The starting design is a nanobody modelled against a gammaproteobacterial tRNA pseudouridine32 synthase / 23S rRNA pseudouridine746 synthase. All structures and outcomes here come from a structural model, and none has been verified by measurement.

Target sequence: MPLDPDFIYDPPQSDLEILYEDTDLIAINKPAGLLSVMGRLPEHQDSAYWRILQKIPQAKVLHRLDMATSGILIFAKHREAEVAMSR

Starting nanobody: QVQLVESGGGLVQAGGSLRLSCAASGSDTRPDLMGWYRQAPGKQRDFLAVIMISGIAVYADSVKGRFTISRDNAKNTAYLQMNSLKVEDTAVYYCAAINLAPPGGNYWGQGTQVTVSS

Folding the sequences together gives this model.
């Protein structure tokens, strides 16, 4: 019986390139192959948001990019910034 | 709901200059960030520069000193001035915009070809 090859999530492990940071916001250049936010499965925990949370525990998601897409991804560093950005 | 239209691409000799424009339309709000990326055949899309509504600009190391990003908030337009162009700069150049205020979103232009000949 042949084993089905499973899709393996193997995101880039290099440090996130930080494009801008102040007291309210942090913007990164998300590489292709990295999820924007954590998925449901344990093996999908490693994501841009998860990595940001290790440094900025109060960070909030403002928007997301598809896994395959590289580009600018911005997080609020706290709830007050998130609220201000949604206005 | 924001649409981006790039212009200014074309054929230029190495050492030359080119100015790209990206006009944002279909929204009354100004994008919070506007930026430029490029993609050469067979390569990943690379970040070049981003500019905030405040005027703060950030550049990739590969283009620092040669490219300048600017924006005109009244016209909702971003510009990329590219100087001292090299054959390696040949790529499709994409404008990107991020509007964080509701309804929010990430937007990409269709791309404009830049070809640098020796």
């Amino acid at each position: 019986m042949p084993l089905d090859p499973d899709f393996i999530y193997d995101p880039p492990q290099s440090d996130l390139e930080i494009l801008y940071e102040d007291t309210d916001l942090i913007a990164i250049n998300k590489p292709a192959g990295l999820l924007s936010v954590m998925g449901r499965l344990p093996e999908h925990q490693d994501s841009a948001y998860w990595r940001i949370l290790q440094k900025i525990p109060q960070a909030k998601v403002l928007h997301r990019l598809d896994m395959a897409t590289s580009g600018i991804l911005i997080f609020a560093k706290h709830r007050e910034a998130e609220v201000a950005m949604s206005r | 709901q924001v649409q981006l239209v790039e212009s200014g691409g074309g054929l230029v000799q190495a050492g030359g200059s080119l100015r790209l424009s990206c006009a944002a339309s279909g929204s009354d709000t100004r994008p919070d960030l506007m930026g430029w990326y490029r993609q050469a055949p067979g390569k990943q899309r690379d970040f070049l520069a981003v500019i905030m509504i405040s005027g703060i600009a950030v550049y990739a190391d590969s283009v620092k000193g040669r490219f300048t990003i600017s924006r005109d908030n009244a016209k909702n337009t971003a510009y990329l001035q590219m100087n001292s162009l090299k054959v390696e700069d040949t790529a499709v150049y994409y404008c990107a915009a991020i509007n964080l205020a509701p309804p929010g979103g990430n937007y990409w232009g269709q791309g404009t070809q830049v070809t640098v000949s020796s």

Numbering is sequential along each chain, not by an antibody scheme. The nanobody's CDR2 lies over strand residues Leu19 and Tyr20 of the target. CDR1 and framework Tyr37 meet the strand carrying target Ile72 and Ile74, while CDR3 extends to the target's Leu62–Leu65 loop and helical Met85. Every mutation is made in the nanobody, on the working design, meaning the best so far.

## Design 1

Ile56 in CDR2 packs against target Tyr20. Is Ile56Lys predicted to lose or gain affinity?

Result: It loses predicted affinity, and the model cannot place it reliably. A flexible, charged side chain probably covers the aromatic ring poorly.

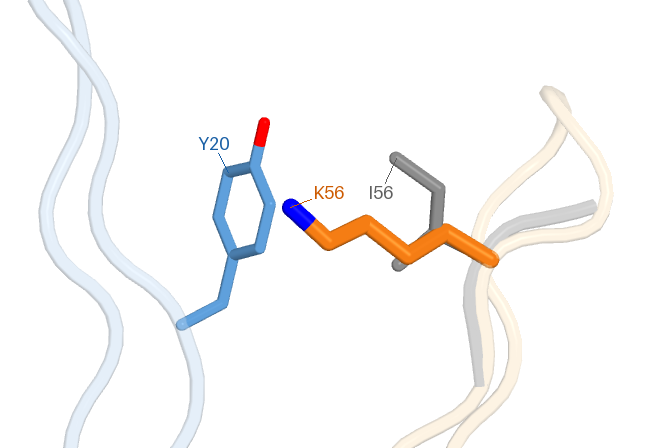
Ile56Lys overlaid on the earlier pose near Tyr20, with the old side chain gray, the new one orange and target residues blue. Dashes in these pictures mark polar contacts in a single prediction; the description keeps to bonds found in a majority of the models.

## Design 2

Ile56 touches target Tyr20, and in CDR3, Ile98 touches target His63, Ile72 and Ile74, and Leu100 target Leu62, His63, Ile74 and Met85. Should Ile56Val + Ile98His + Leu100Tyr be prioritized?

Result: No; predicted binding falls sharply, with no dependable pose. Polar groups may suit this greasy patch badly, but no single mutation can be blamed.

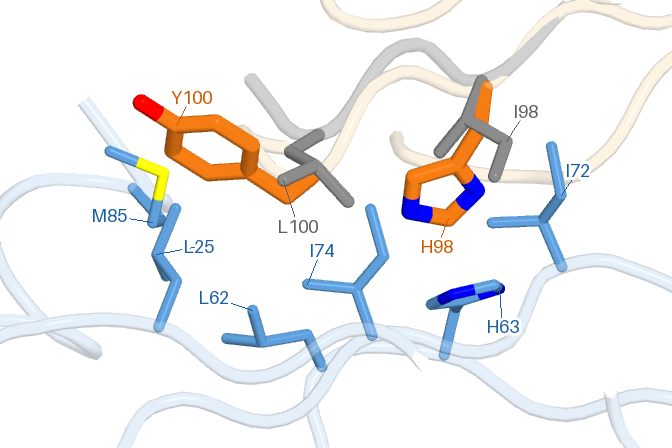
Leu100Tyr and Ile98His overlaid on the earlier pose, near target His63, Ile74 and Met85.

## Design 3

Leu100 sits among target Leu62, His63, Ile74 and Met85. Is Leu100Asn a favourable change?

Result: No, it is predicted to be very unfavourable, and no clear pose emerges. Asparagine is near leucine in size, so burying its polar amide is the likely cost.

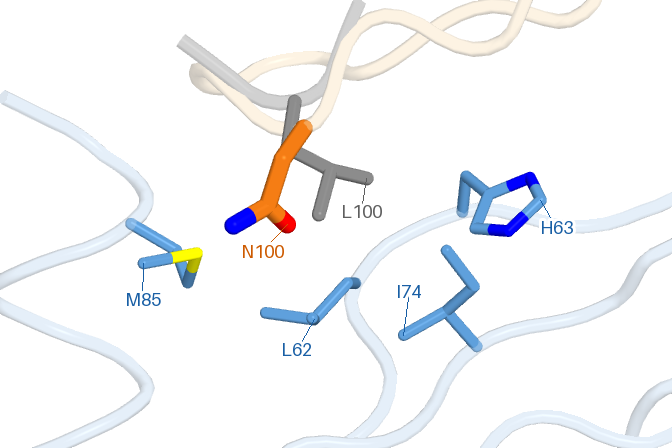
Leu100Asn overlaid on the earlier pose, among target Leu62, His63, Ile74 and Met85.

## Design 4

Ile98 rests on target His63, Ile72 and Ile74. Does Ile98Val strengthen or weaken the modelled complex?

Result: Neither, in the model. Valine reaches the same residues, so the extra carbon seems dispensable. The working design keeps Ile98.

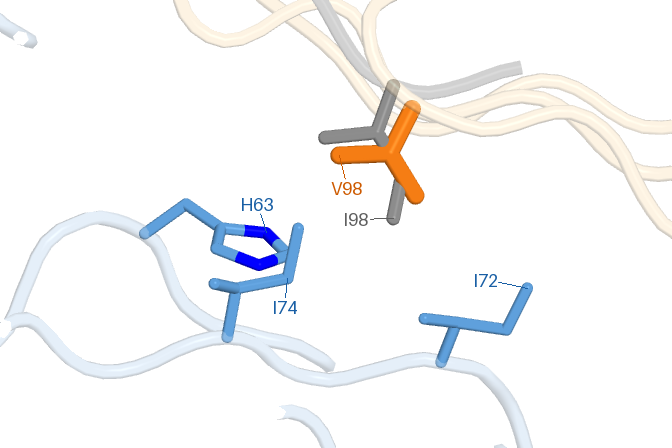
Ile98Val beside target His63, Ile72 and Ile74.

## Design 5

Val58 in CDR2 packs on target Leu19. In CDR3, Ala101 has no stable contact and Pro102 only grazes target Ser86. Is Val58Asn + Ala101Arg + Pro102Leu expected to bind less well than the working design?

Result: No; much better binding is predicted, and this becomes the working design. Asn58 keeps the Leu19 packing and hydrogen-bonds to that residue's backbone. Arg101 lies against target Arg87 and bonds to the backbone of Met85 and Arg87, while Leu102 makes no lasting contact. Elsewhere, binder Asp32 gains target Met85, binder Leu33 gains target Ile72, and binder Val50 moves from target Ile72 to Leu19. The new hydrogen bonds plausibly help, though credit cannot be divided.

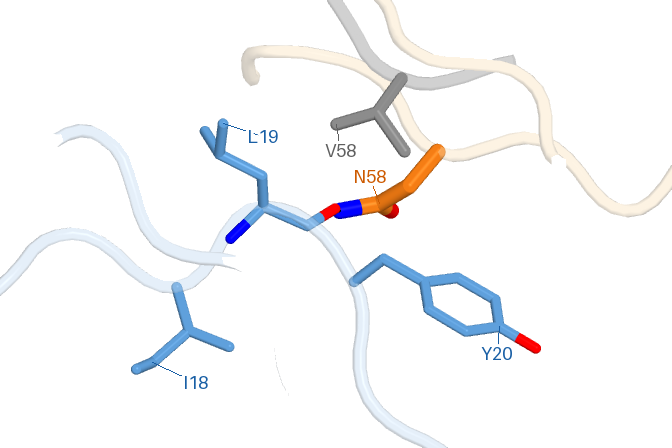
Val58Asn beside target Ile18, Leu19 and Tyr20.

## Design 6

Met52 in CDR2 leans on target Tyr20. Is Met52Tyr predicted to lose or gain affinity?

Result: It loses a great deal of predicted affinity. Tyrosine keeps Tyr20 and adds target Leu25, but binder Asp32, Leu33 and Asn106 let go of target Met85, Ile72 and Leu65, respectively. The rigid ring may displace the nanobody where methionine can bend.

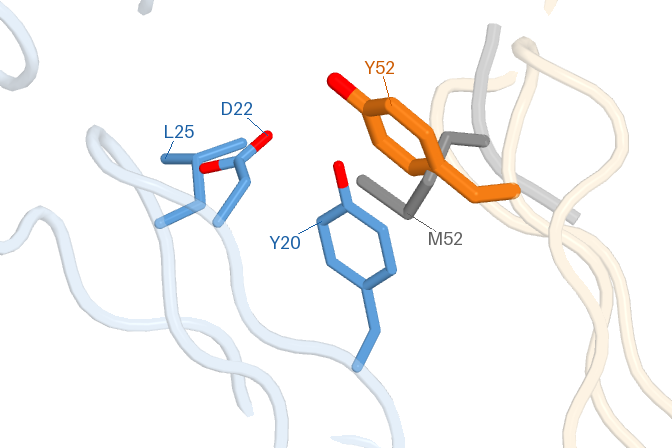
Met52Tyr beside target Tyr20, Asp22 and Leu25.

## Design 7

Leu100 now contacts target Leu62, His63 and Met85. Should Leu100Phe be prioritized?

Result: No; predicted binding drops steeply. The ring retains Met85 but trades Leu62 and His63 for target Leu25 and Ile74. Binder Ile98 and Asn106 also lose contacts with His63, suggesting that the extra bulk unsettles CDR3.

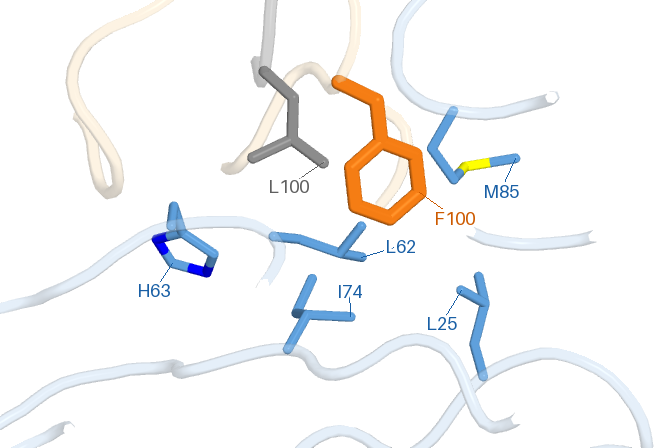
Leu100Phe among target Leu25, Leu62, His63, Ile74 and Met85.

## Design 8

Asn58 packs on target Leu19 and bonds to its backbone. Is Asn58Lys a favourable change?

Result: No, the prediction is strongly unfavourable. The nanobody shifts, lysine merely brushes target Ile18 and Leu19, and binder Leu33 leaves target Ile72 and Ile74. The lost hydrogen bond may have been holding the pose in register.

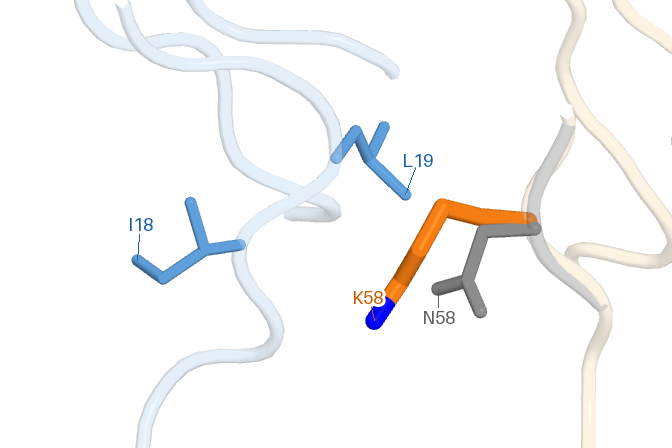
Asn58Lys near target Ile18 and Leu19, with the old binder overlaid on the new pose.

## Design 9

Asn58 meets the backbone of target Leu19 through a short amide. Does Asn58Tyr strengthen or weaken the modelled complex?

Result: It greatly weakens the modelled complex, leaving the pose uncertain. Tyrosine can form hydrogen bonds, but its hydroxyl probably lies too far out to replace this one.

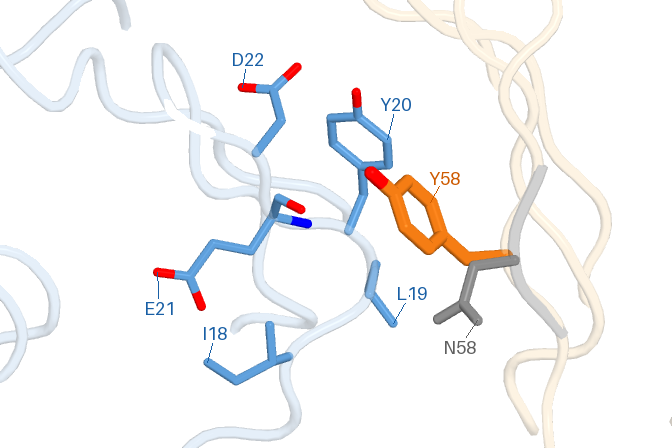
Asn58Tyr overlaid on the earlier pose, along target Ile18 to Asp22.

## Design 10

Leu33 in CDR1 covers target Ile72 and Ile74, Met52 touches target Tyr20, and Ile98 touches target His63, Ile72 and Ile74. Is Leu33Trp + Met52Ile + Ile98Leu expected to bind less well than the working design?

Result: Yes, weaker binding is predicted. Ile52 and Leu98 keep their predecessors' partners, while Trp33 gives up Ile72 for target Tyr20 and Ala27. Binder Tyr37 loses its packing on Ile72 too. Crowding by tryptophan is plausible, but its effect is not isolated.

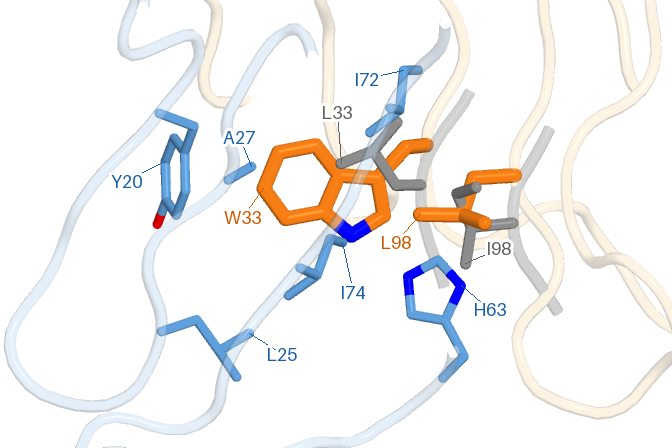
Leu33Trp and Ile98Leu near target Tyr20, Ala27, His63, Ile72 and Ile74.

## Design 11

Leu33 packs on target Ile72 and Ile74, Ile56 on target Tyr20, and Arg101 bonds to the backbone of target Met85 and Arg87. Is Leu33Gln + Ile56Ser + Arg101Asp predicted to lose or gain affinity?

Result: Predicted affinity is far lower, and the model settles on no pose. Nonpolar contacts turn polar, and aspartate cannot donate hydrogen bonds as arginine does; any of these could contribute.

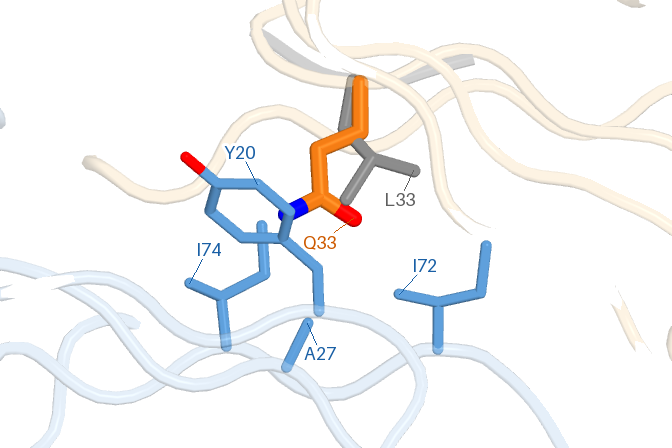
Leu33Gln overlaid on the earlier pose, near target Tyr20, Ala27, Ile72 and Ile74.

## Design 12

Leu33 lies across target Ile72 and Ile74. Should Leu33Phe be prioritized?

Result: No; predicted binding falls. Like tryptophan, phenylalanine touches target Tyr20, Ala27 and Ile74 but misses Ile72, and binder Val50 loses target Leu19. An aromatic ring seems too large here.

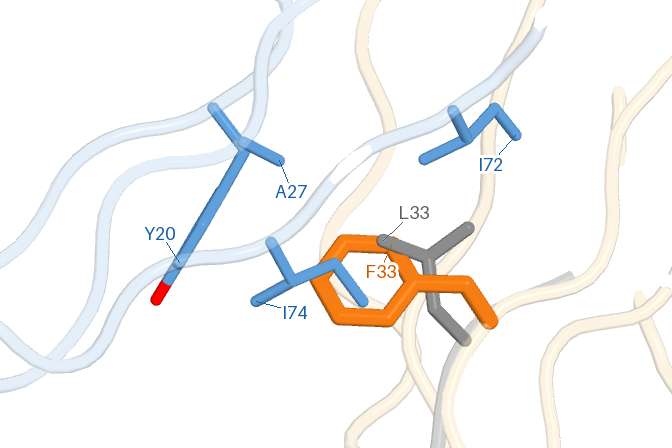
Leu33Phe beside target Tyr20, Ala27, Ile72 and Ile74.

## Design 13

Val50 in CDR2 touches target Leu19, and Arg101 holds target Met85 and Arg87. Asn106 in CDR3 bonds to target His63 and packs on Leu65. Is Val50His + Arg101Tyr + Asn106Thr a favourable change?

Result: No, it is predicted to be highly unfavourable and lacks a trustworthy pose. Both packing and hydrogen bonds may suffer, but the causes cannot be separated.

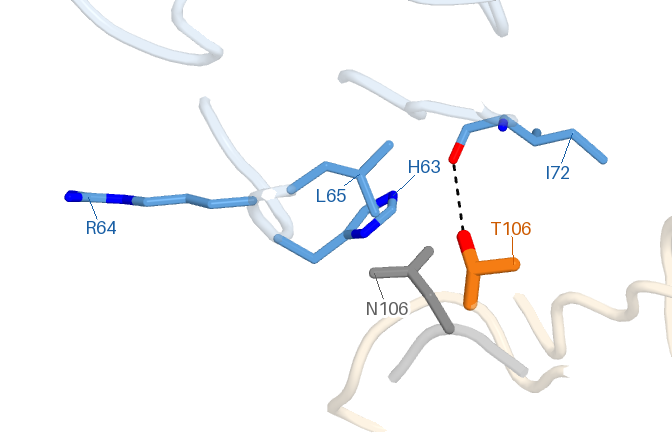
Asn106Thr near target His63, Arg64, Leu65 and Ile72.

## Design 14

Asn58 sits against target Leu19, bonded to its backbone. Does Asn58Trp strengthen or weaken the modelled complex?

Result: It weakens the predicted complex severely, and no reliable placement is found. As with lysine and tyrosine, a larger side chain apparently cannot stand in for the compact amide.

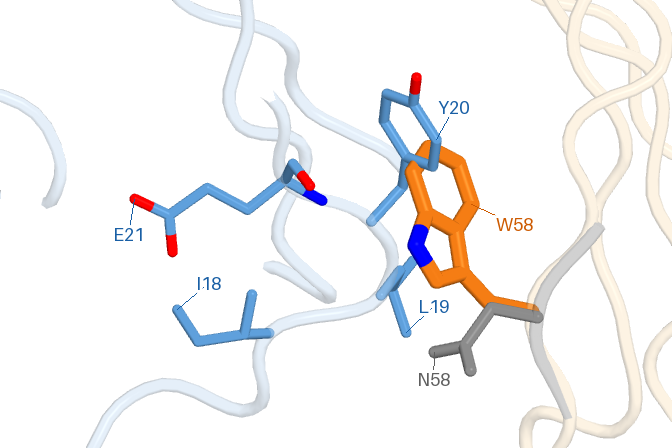
Asn58Trp overlaid on the earlier pose, along target Ile18 to Glu21.

## Design 15

Leu33 contacts target Ile72 and Ile74. Is Leu33Thr expected to bind less well than the working design?

Result: No; better binding is predicted, and Thr33 joins the working design. Threonine keeps both isoleucines. Binder Arg45 and Asn106 gain hydrogen bonds to the backbone of target Ser70 and Arg64, respectively, and framework Trp108 now packs on target Gly71. The smaller residue may let the nanobody settle closer.

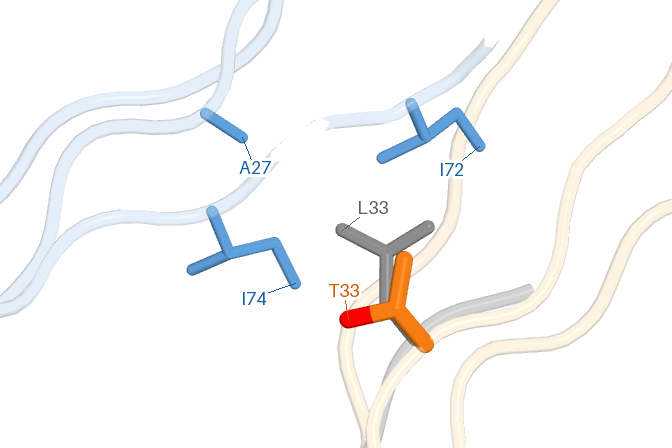
Leu33Thr beside target Ala27, Ile72 and Ile74.

## Design 16

Thr33 packs on target Ile72 and Ile74, Asn58 bonds to target Leu19, and Ala96 in CDR3 just skims target Ile72. Is Thr33Arg + Asn58Glu + Ala96Met predicted to lose or gain affinity?

Result: It loses predicted affinity heavily, with no credible pose. Every side chain grows and two become charged, so crowding and buried charge are both possible causes.

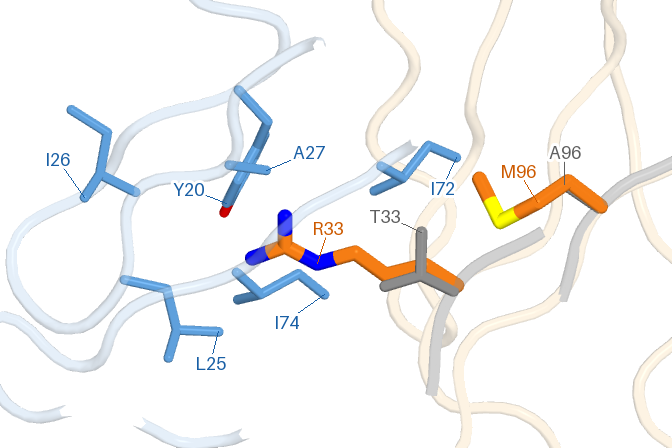
Thr33Arg and Ala96Met overlaid on the earlier pose, near target Tyr20, Ala27, Ile72 and Ile74.

## Design 17

Ile56 rests against target Tyr20. Should Ile56Phe be prioritized?

Result: Yes; predicted binding rises, and Phe56 enters the working design. Its partner is still Tyr20, and binder Asn58 keeps its hydrogen bond but stops packing on target Leu19. The contacts alone do not explain the gain, though ring against ring may fit better.

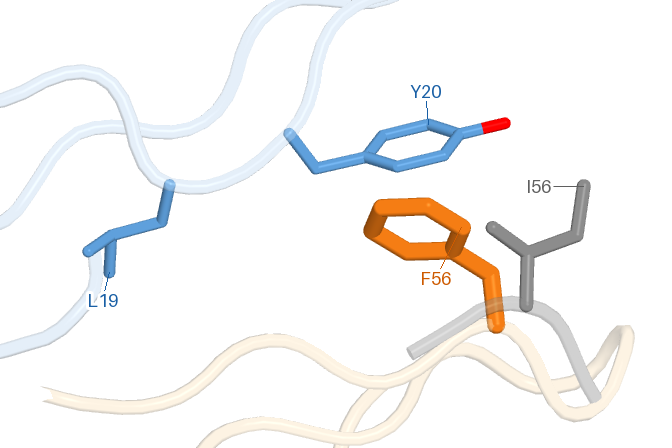
Ile56Phe beside target Leu19 and Tyr20.

## Design 18

With Thr33 and Phe56 in place, Leu100 still touches target Leu62, His63 and Met85. Is Leu100Phe a favourable change in this setting?

Result: No, it is predicted to be unfavourable. The ring keeps those partners and adds target Ile74, but binder Thr33 loses target Ile72 and framework Phe47 loses target Asn29. Again, local bulk seems to cost contacts elsewhere.

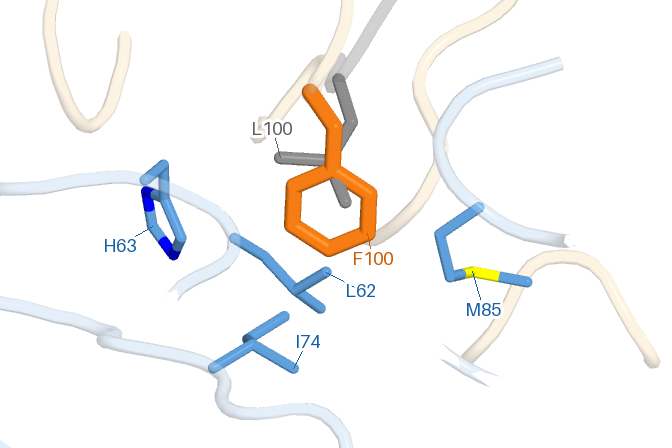
Leu100Phe among target Leu62, His63, Ile74 and Met85.

## The overall best

Design 17 is the best, carrying Leu33Thr + Ile56Phe + Val58Asn + Ala101Arg + Pro102Leu. It is predicted to bind far better than the start, with a confidently modelled interface.

Final nanobody: QVQLVESGGGLVQAGGSLRLSCAASGSDTRPDTMGWYRQAPGKQRDFLAVIMISGFANYADSVKGRFTISRDNAKNTAYLQMNSLKVEDTAVYYCAAINLRLPGGNYWGQGTQVTVSS

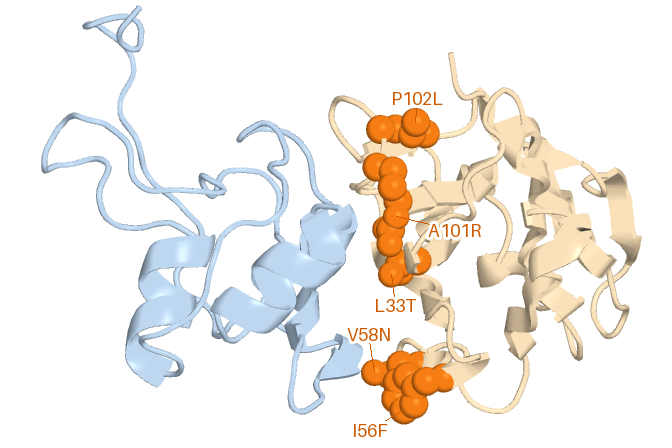
The whole final complex, with the target pale blue, the binder pale orange and side chains that differ from the start as orange spheres.

## What the target wants

The predictions favor modest side chains over the target's nonpolar center. Target Ile72 and Ile74 suit a small threonine at binder position 33 and isoleucine or valine at 98. Target Leu62, His63 and Met85 suit leucine at 100 better than phenylalanine or asparagine. Target Tyr20 is best served by flexible methionine at 52 and aromatic phenylalanine at 56.

Around that center, the favored design makes hydrogen bonds: binder Asn58 to the target's Leu19 backbone, Asn106 to His63 and the Arg64 backbone, Tyr37 to Asn29 and the Ile72 backbone, and Arg45 to the Ser70 backbone. Binder Arg101 ends up packed against target Arg87, though its own contribution is never isolated.

The predictions argue against aromatic rings at binder positions 33, 52 and 100, lysine at 56, and long or bulky replacements for Asn58. Touching more target residues with one side chain is not expected to help when it loosens the rest of the interface.